Q: The target is human probable carboxypeptidase X1 (CPXM1): TGCPPLGLESLRVSDSRLEASSSQSFGLGPHRGRLNIQSGLEDGDLYDGAWCAEEQDADPWFQVDAGHPTRFSGVITQGRNSVWRYDWVTSYKVQFSNDSRTWWGSRNHSSGMDAVFPANSDPETPVLNLLPEPQVARFIRLLPQTWLQGGAPCLRAEILAC

The starting nanobody is: EVQLLESGGGEVQPGGSLRLSCAASGFTFSHRAISWYRQAPGKQREWVSKIYSGGRTKYAESVKGRFTISRDNAKNTLYLQMSSLRAEDTAVYYCARHVNPRGYDYFDYWGQGTLVTVKP

In silico complex, binder last:
Amino acid sequence: TGCPPLGLESLRVSDSRLEASSSQSFGLGPHRGRLNIQSGLEDGDLYDGAWCAEEQDADPWFQVDAGHPTRFSGVITQGRNSVWRYDWVTSYKVQFSNDSRTWWGSRNHSSGMDAVFPANSDPETPVLNLLPEPQVARFIRLLPQTWLQGGAPCLRAEILAC
Amino acid sequence: EVQLLESGGGEVQPGGSLRLSCAASGFTFSHRAISWYRQAPGKQREWVSKIYSGGRTKYAESVKGRFTISRDNAKNTLYLQMSSLRAEDTAVYYCARHVNPRGYDYFDYWGQGTLVTVKP
């Protein structure tokens, strides 16, 4: 499709518009969930290259506030860029909201259930998923469903939107 | 169960060479940063070298140019090639797995060690 990046990678979407259900540490917070962000290279750098939810988080989510009604069309994800530990989400669902309180999902019409998108299989390769139907909303959430066995739900993302 | 098992230690003359191995099991070896540490009798444990998940390496100044760390992800094995050995290199050598970056105590598993003795 022709929709451009919303601006997670480019920083057009500020850190204040990114939120998550939990984070393992500040250096793995939602502000690190930006496509192509890189981990620190020095041992004293406490910032890594992804958002990672806490391992005990039963319902992990990563949220972007576009700031206004926005036509969302797709999602690009990467795994965790790290000098310490690779992790990645292997599948996720997508939800939308206008008020961050009531949410609806992207649907797989053939199953009658929320769509589940295949995600990543390595730390760096971006994977694009076009939504079955674009959605107009202010907020978008990615909800990891599965991730690397023995790991944690970690991702970097970009959103395609008009 | 995570396990790290060192081997390859022994006696060597000054200037000699040894290759240490660390066999890993119970986790995805290729995804983790791993270090070598050493401890001489009566002394504090000293960091020697590390290899990051992406393959970049780093060395303590005391061993730079003499030791080479490497990994074989297909065999789940970490190596330390030691050359130009000196008496001060005598120690029990350990491998240790790193966790997320957090201060000094950022590893969660280590092996039982292998003894290297450099005879005077």

All structures and binding effects here are computed, not measured.

Sort Lys50→Gln, in the binder's CDR2 (numbering each chain sequentially), into one of three bins: stronger binder, weaker binder, or no change.

A: Weaker binder, by prediction. Lys50 forms a salt bridge with target Asp43, and the glutamine variant has no reliable pose. Losing the positive charge is the likely cost.

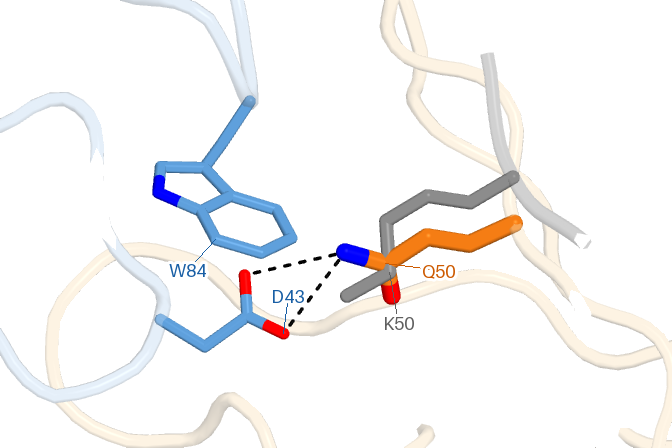
Lys50→Gln near target Asp43 and Trp84, with the old side chain gray, the new one orange and target residues blue. These views use one predicted model apiece and draw its polar contacts as dashes; only those that persist from model to model count as bonds in the text.

Q: Would Gly54→Phe, also in CDR2, tighten or loosen the grip?

A: Loosen it, the prediction says. The Gly54 backbone hydrogen-bonds to target Tyr86. The variant cannot be placed with confidence, so a lack of room for the ring is only a guess.

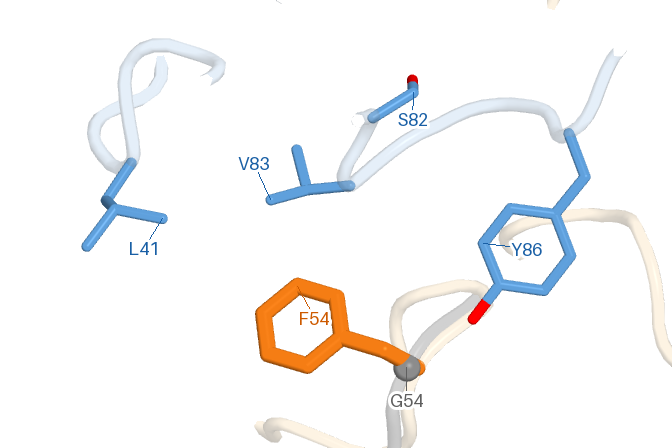
Gly54→Phe near target Leu41, Ser82, Val83 and Tyr86.

Q: How's binding affected by Lys50→Arg?

A: Positively, as modelled, making this the incumbent. Arginine keeps the salt bridge to target Asp43 and also rests against Trp84. Its flat, charged tip probably suits both the acid and the aromatic ring.

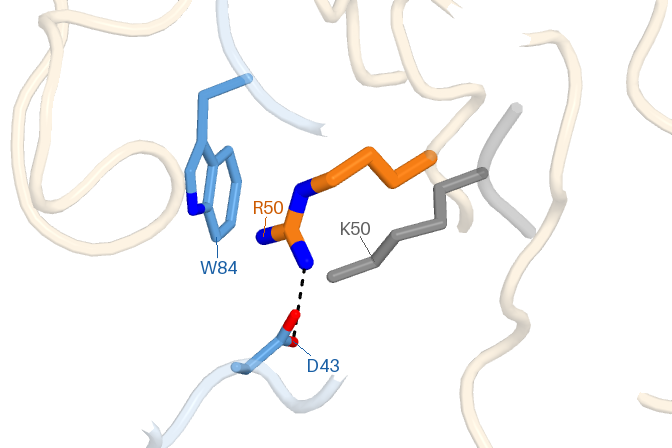
Lys50→Arg beside target Asp43 and Trp84.

Q: Classify binding after Tyr52→Trp, in CDR2, as increased, decreased, or unchanged.

A: Decreased, and the predicted drop is large. Tyr52 hydrogen-bonds to target Asp43 and lies against Val83 and Trp84. Tryptophan yields no dependable pose; it lacks the hydroxyl and may be too broad here.

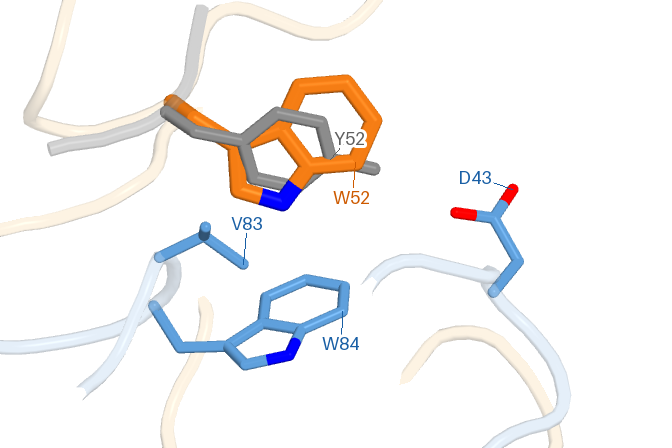
Tyr52→Trp with target Asp43, Val83 and Trp84.

Q: Which bin takes Ser53→Trp in CDR2: stronger, weaker, or no change?

A: Much weaker, by prediction. Ser53 hydrogen-bonds to the backbone of target Ser82 and Val83 and touches Tyr86. No convincing complex emerges with tryptophan, which plausibly cannot fit so close to that loop.

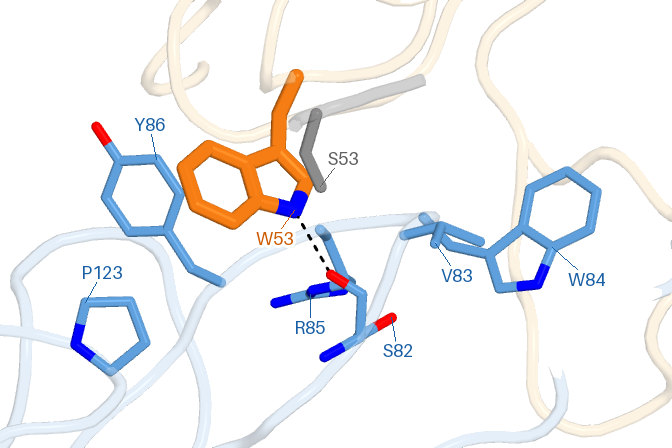
Ser53→Trp at the target loop from Ser82 to Tyr86.

Q: Would Ser53→Asn tighten or loosen the grip?

A: Neither, likely: predicted binding is about level, so serine stays. Asparagine keeps the bond to target Ser82 and the backbone pairing with Val83, but trades the side-chain bond to Val83 for packing against Val83 and Trp84. The pose shifts, bringing CDR3 against target Leu28, Asp43 and Asp48 while binder His31 leaves target Trp88. Gains and losses may cancel.

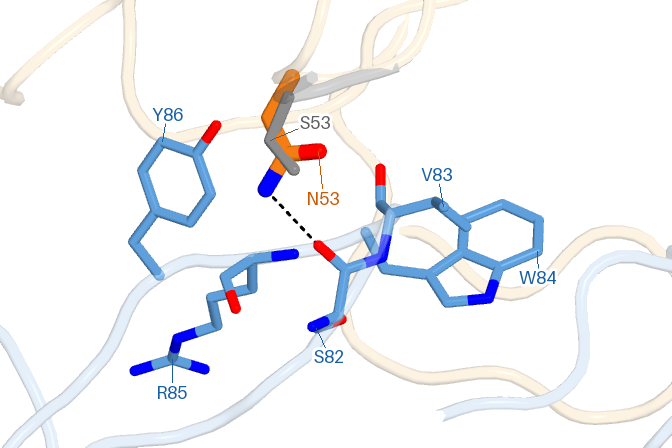
Ser53→Asn alongside target Ser82, Val83, Trp84 and Tyr86.

Q: How does Asn100→Tyr, in CDR3, affect binding?

A: It doesn't, really, in the prediction, and the incumbent stands. A hydrogen bond to target Arg80 gives way to one with Gln24, and the ring lies against Gln24, Leu28, Arg80 and Arg85. Binder Pro101 also reaches target Ser25. The contacts don't explain why the extra packing brings no gain.

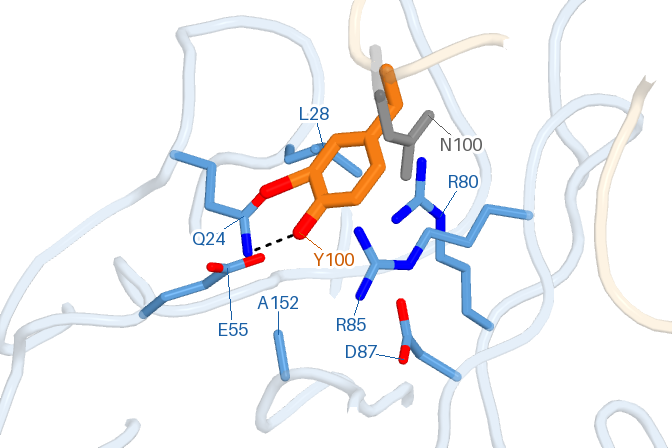
Asn100→Tyr among target Gln24, Leu28, Arg80 and Arg85.

Q: Is binding increased, decreased, or unchanged by Arg56→Trp in CDR2?

A: Sharply decreased, as computed. Arg56 only grazes target Leu41 and Val83, and the variant has no trustworthy pose. Such light contact doesn't account for so large a loss.

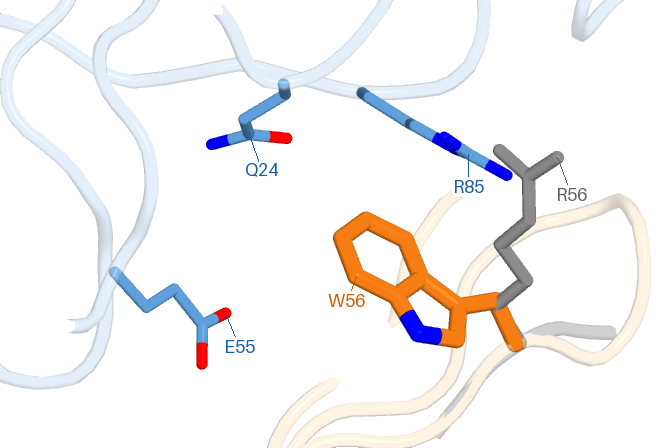
Arg56→Trp, with the old binder laid onto the new pose and target Gln24, Glu55 and Arg85 drawn.

Q: Sort Ser53→Thr: stronger binder, weaker binder, or no change?

A: A stronger binder is predicted, and it becomes the incumbent, carrying Arg50 along. Threonine preserves serine's hydrogen bonds to target Ser82 and Val83, while its packing extends beyond Tyr86 to Val83, Trp84 and Arg85. The added methyl seems to fill spare room without displacing the hydroxyl.

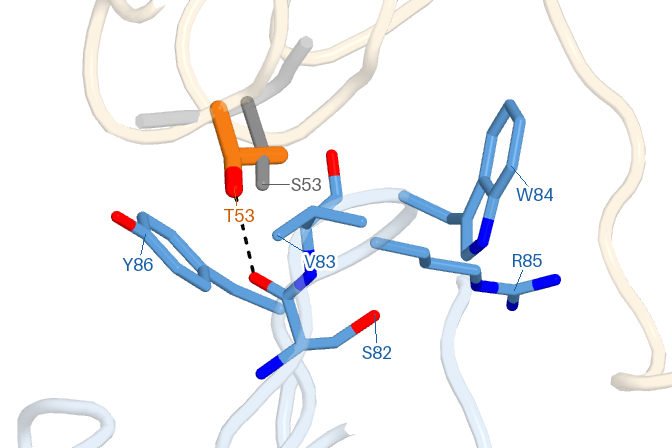
Ser53→Thr against target residues Ser82 through Tyr86.

Q: Would Thr53→Trp/Val99→Ser, spanning CDR2 and CDR3, tighten or loosen the grip?

A: Loosen it greatly, as modelled. Thr53 nestles against the target loop, whereas Val99 just brushes target Arg85, and the variant's placement is uncertain. Tryptophan is the suspect, given its earlier result at 53, but this step doesn't separate the swaps.

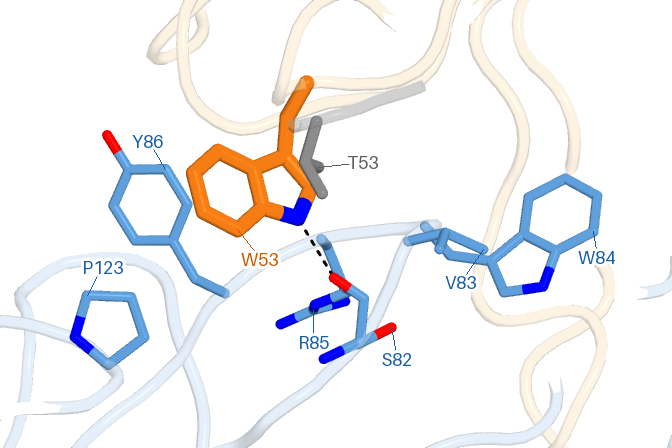
Thr53→Trp near target Ser82 through Tyr86 and Pro123.

Q: How's binding affected by Ala33→Leu/Lys58→Tyr, in CDR1 and CDR2?

A: Very negatively, by prediction. Ala33 sits against target Trp84 and bonds to it backbone to backbone, while Lys58 forms a salt bridge with target Asp43. No reliable pose remains. Leucine may crowd Trp84 and tyrosine gives up the charge, but either or both could be responsible.

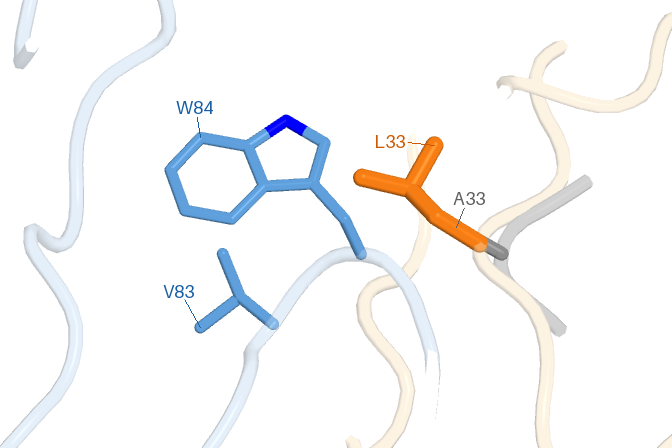
Ala33→Leu beside target Val83 and Trp84.

Q: Classify binding after Arg32→Phe/Val99→Asp, in CDR1 and CDR3, as increased, decreased, or unchanged.

A: Increased, by a wide predicted margin, so both swaps join the incumbent. Arg32 holds a positive charge close to target Arg85; phenylalanine keeps the packing without that charge. Asp99 replaces valine's glancing touch with a salt bridge and a backbone hydrogen bond to Arg85. Binder Asn100 now also meets Arg85, and Tyr104 meets target Ser25, although binder Arg97 brings its own positive charge near Arg85. Better charge matching is the likely reason, with neither swap earning the credit alone.

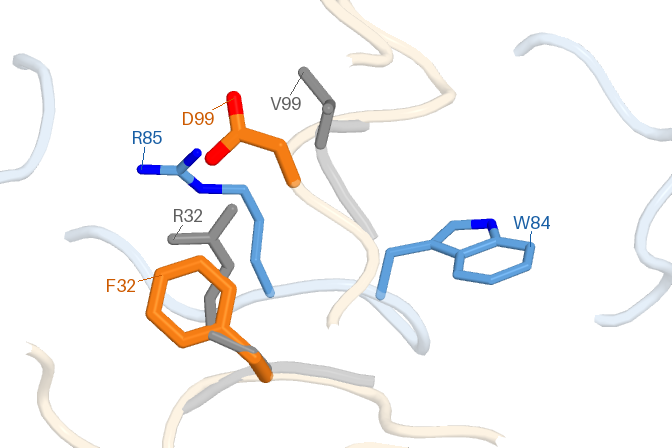
Arg32→Phe/Val99→Asp around target Trp84 and Arg85.

Q: Where does Asn100→His belong: stronger, weaker, or no change?

A: Weaker, as computed. Asn100 hydrogen-bonds to target Gln24 and Arg80 and leans on Arg85. Histidine keeps Gln24 and picks up Glu55, but lets go of both arginines. Binder Asp99 loses its salt bridge, and hydrogen bonds to target Tyr86 and Glu42 disappear. These losses apparently outweigh a new contact between binder Arg102 and target Leu28.

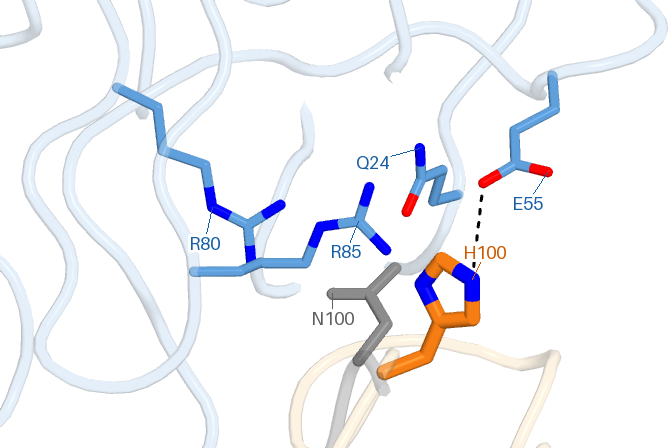
Asn100→His with target Gln24, Glu55, Arg80 and Arg85.

Q: Would Asn100→Gln tighten or loosen the grip?

A: Loosen it considerably, the prediction says. Glutamine also holds target Gln24 while losing Arg80 and Arg85. Binder Asp99 trades its backbone bond to Arg85 for packing and comes near the like charge of target Glu55. Binder His31 leaves target Trp88, though Pro101 gains target Asp48. The longer amide may push CDR3 out of position.

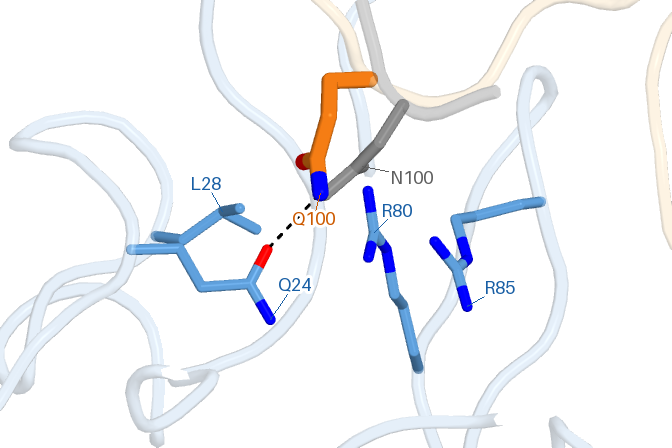
Asn100→Gln among target Gln24, Leu28, Arg80 and Arg85.

Q: Which design ranks highest overall?

A: The one with Arg32→Phe/Lys50→Arg/Ser53→Thr/Val99→Asp, predicted to bind far better than the start: EVQLLESGGGEVQPGGSLRLSCAASGFTFSHFAISWYRQAPGKQREWVSRIYTGGRTKYAESVKGRFTISRDNAKNTLYLQMSSLRAEDTAVYYCARHDNPRGYDYFDYWGQGTLVTVKP

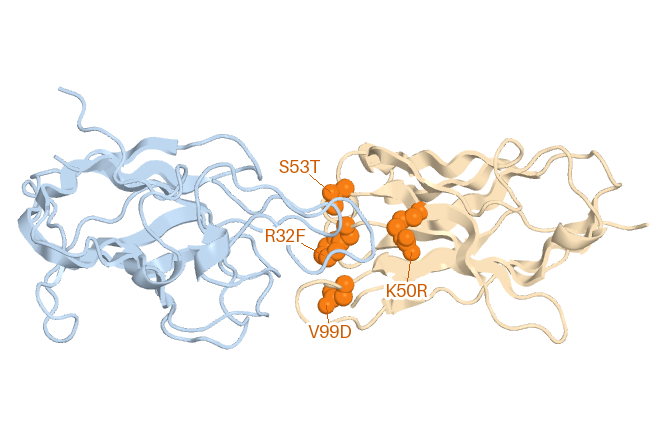
The whole complex, with the target pale blue, the binder pale orange and side chains differing from the start as orange spheres.

Q: What does this target want from a binder?

A: The predictions favor a close fit to its loop from Ser82 to Tyr86. Binder His31, Ala33 and Thr53 pair with that backbone, and position 53 does best with a small hydroxyl-bearing side chain. Binder Arg50, Tyr52, His98 and Pro101 gather around target Trp84.

They also favor matched charges: binder Arg50 and Lys58 facing target Asp43, Arg102 facing target Asp48, and neutral Phe32 together with acidic Asp99 beside target Arg85. At binder position 100, keeping contact with target Arg80 appears to matter, as asparagine does and tyrosine does in an earlier design.

They disfavor tryptophan at binder positions 52, 53 and 56, phenylalanine at 54, uncharged glutamine at 50, histidine or glutamine at 100, and Leu33 combined with Tyr58.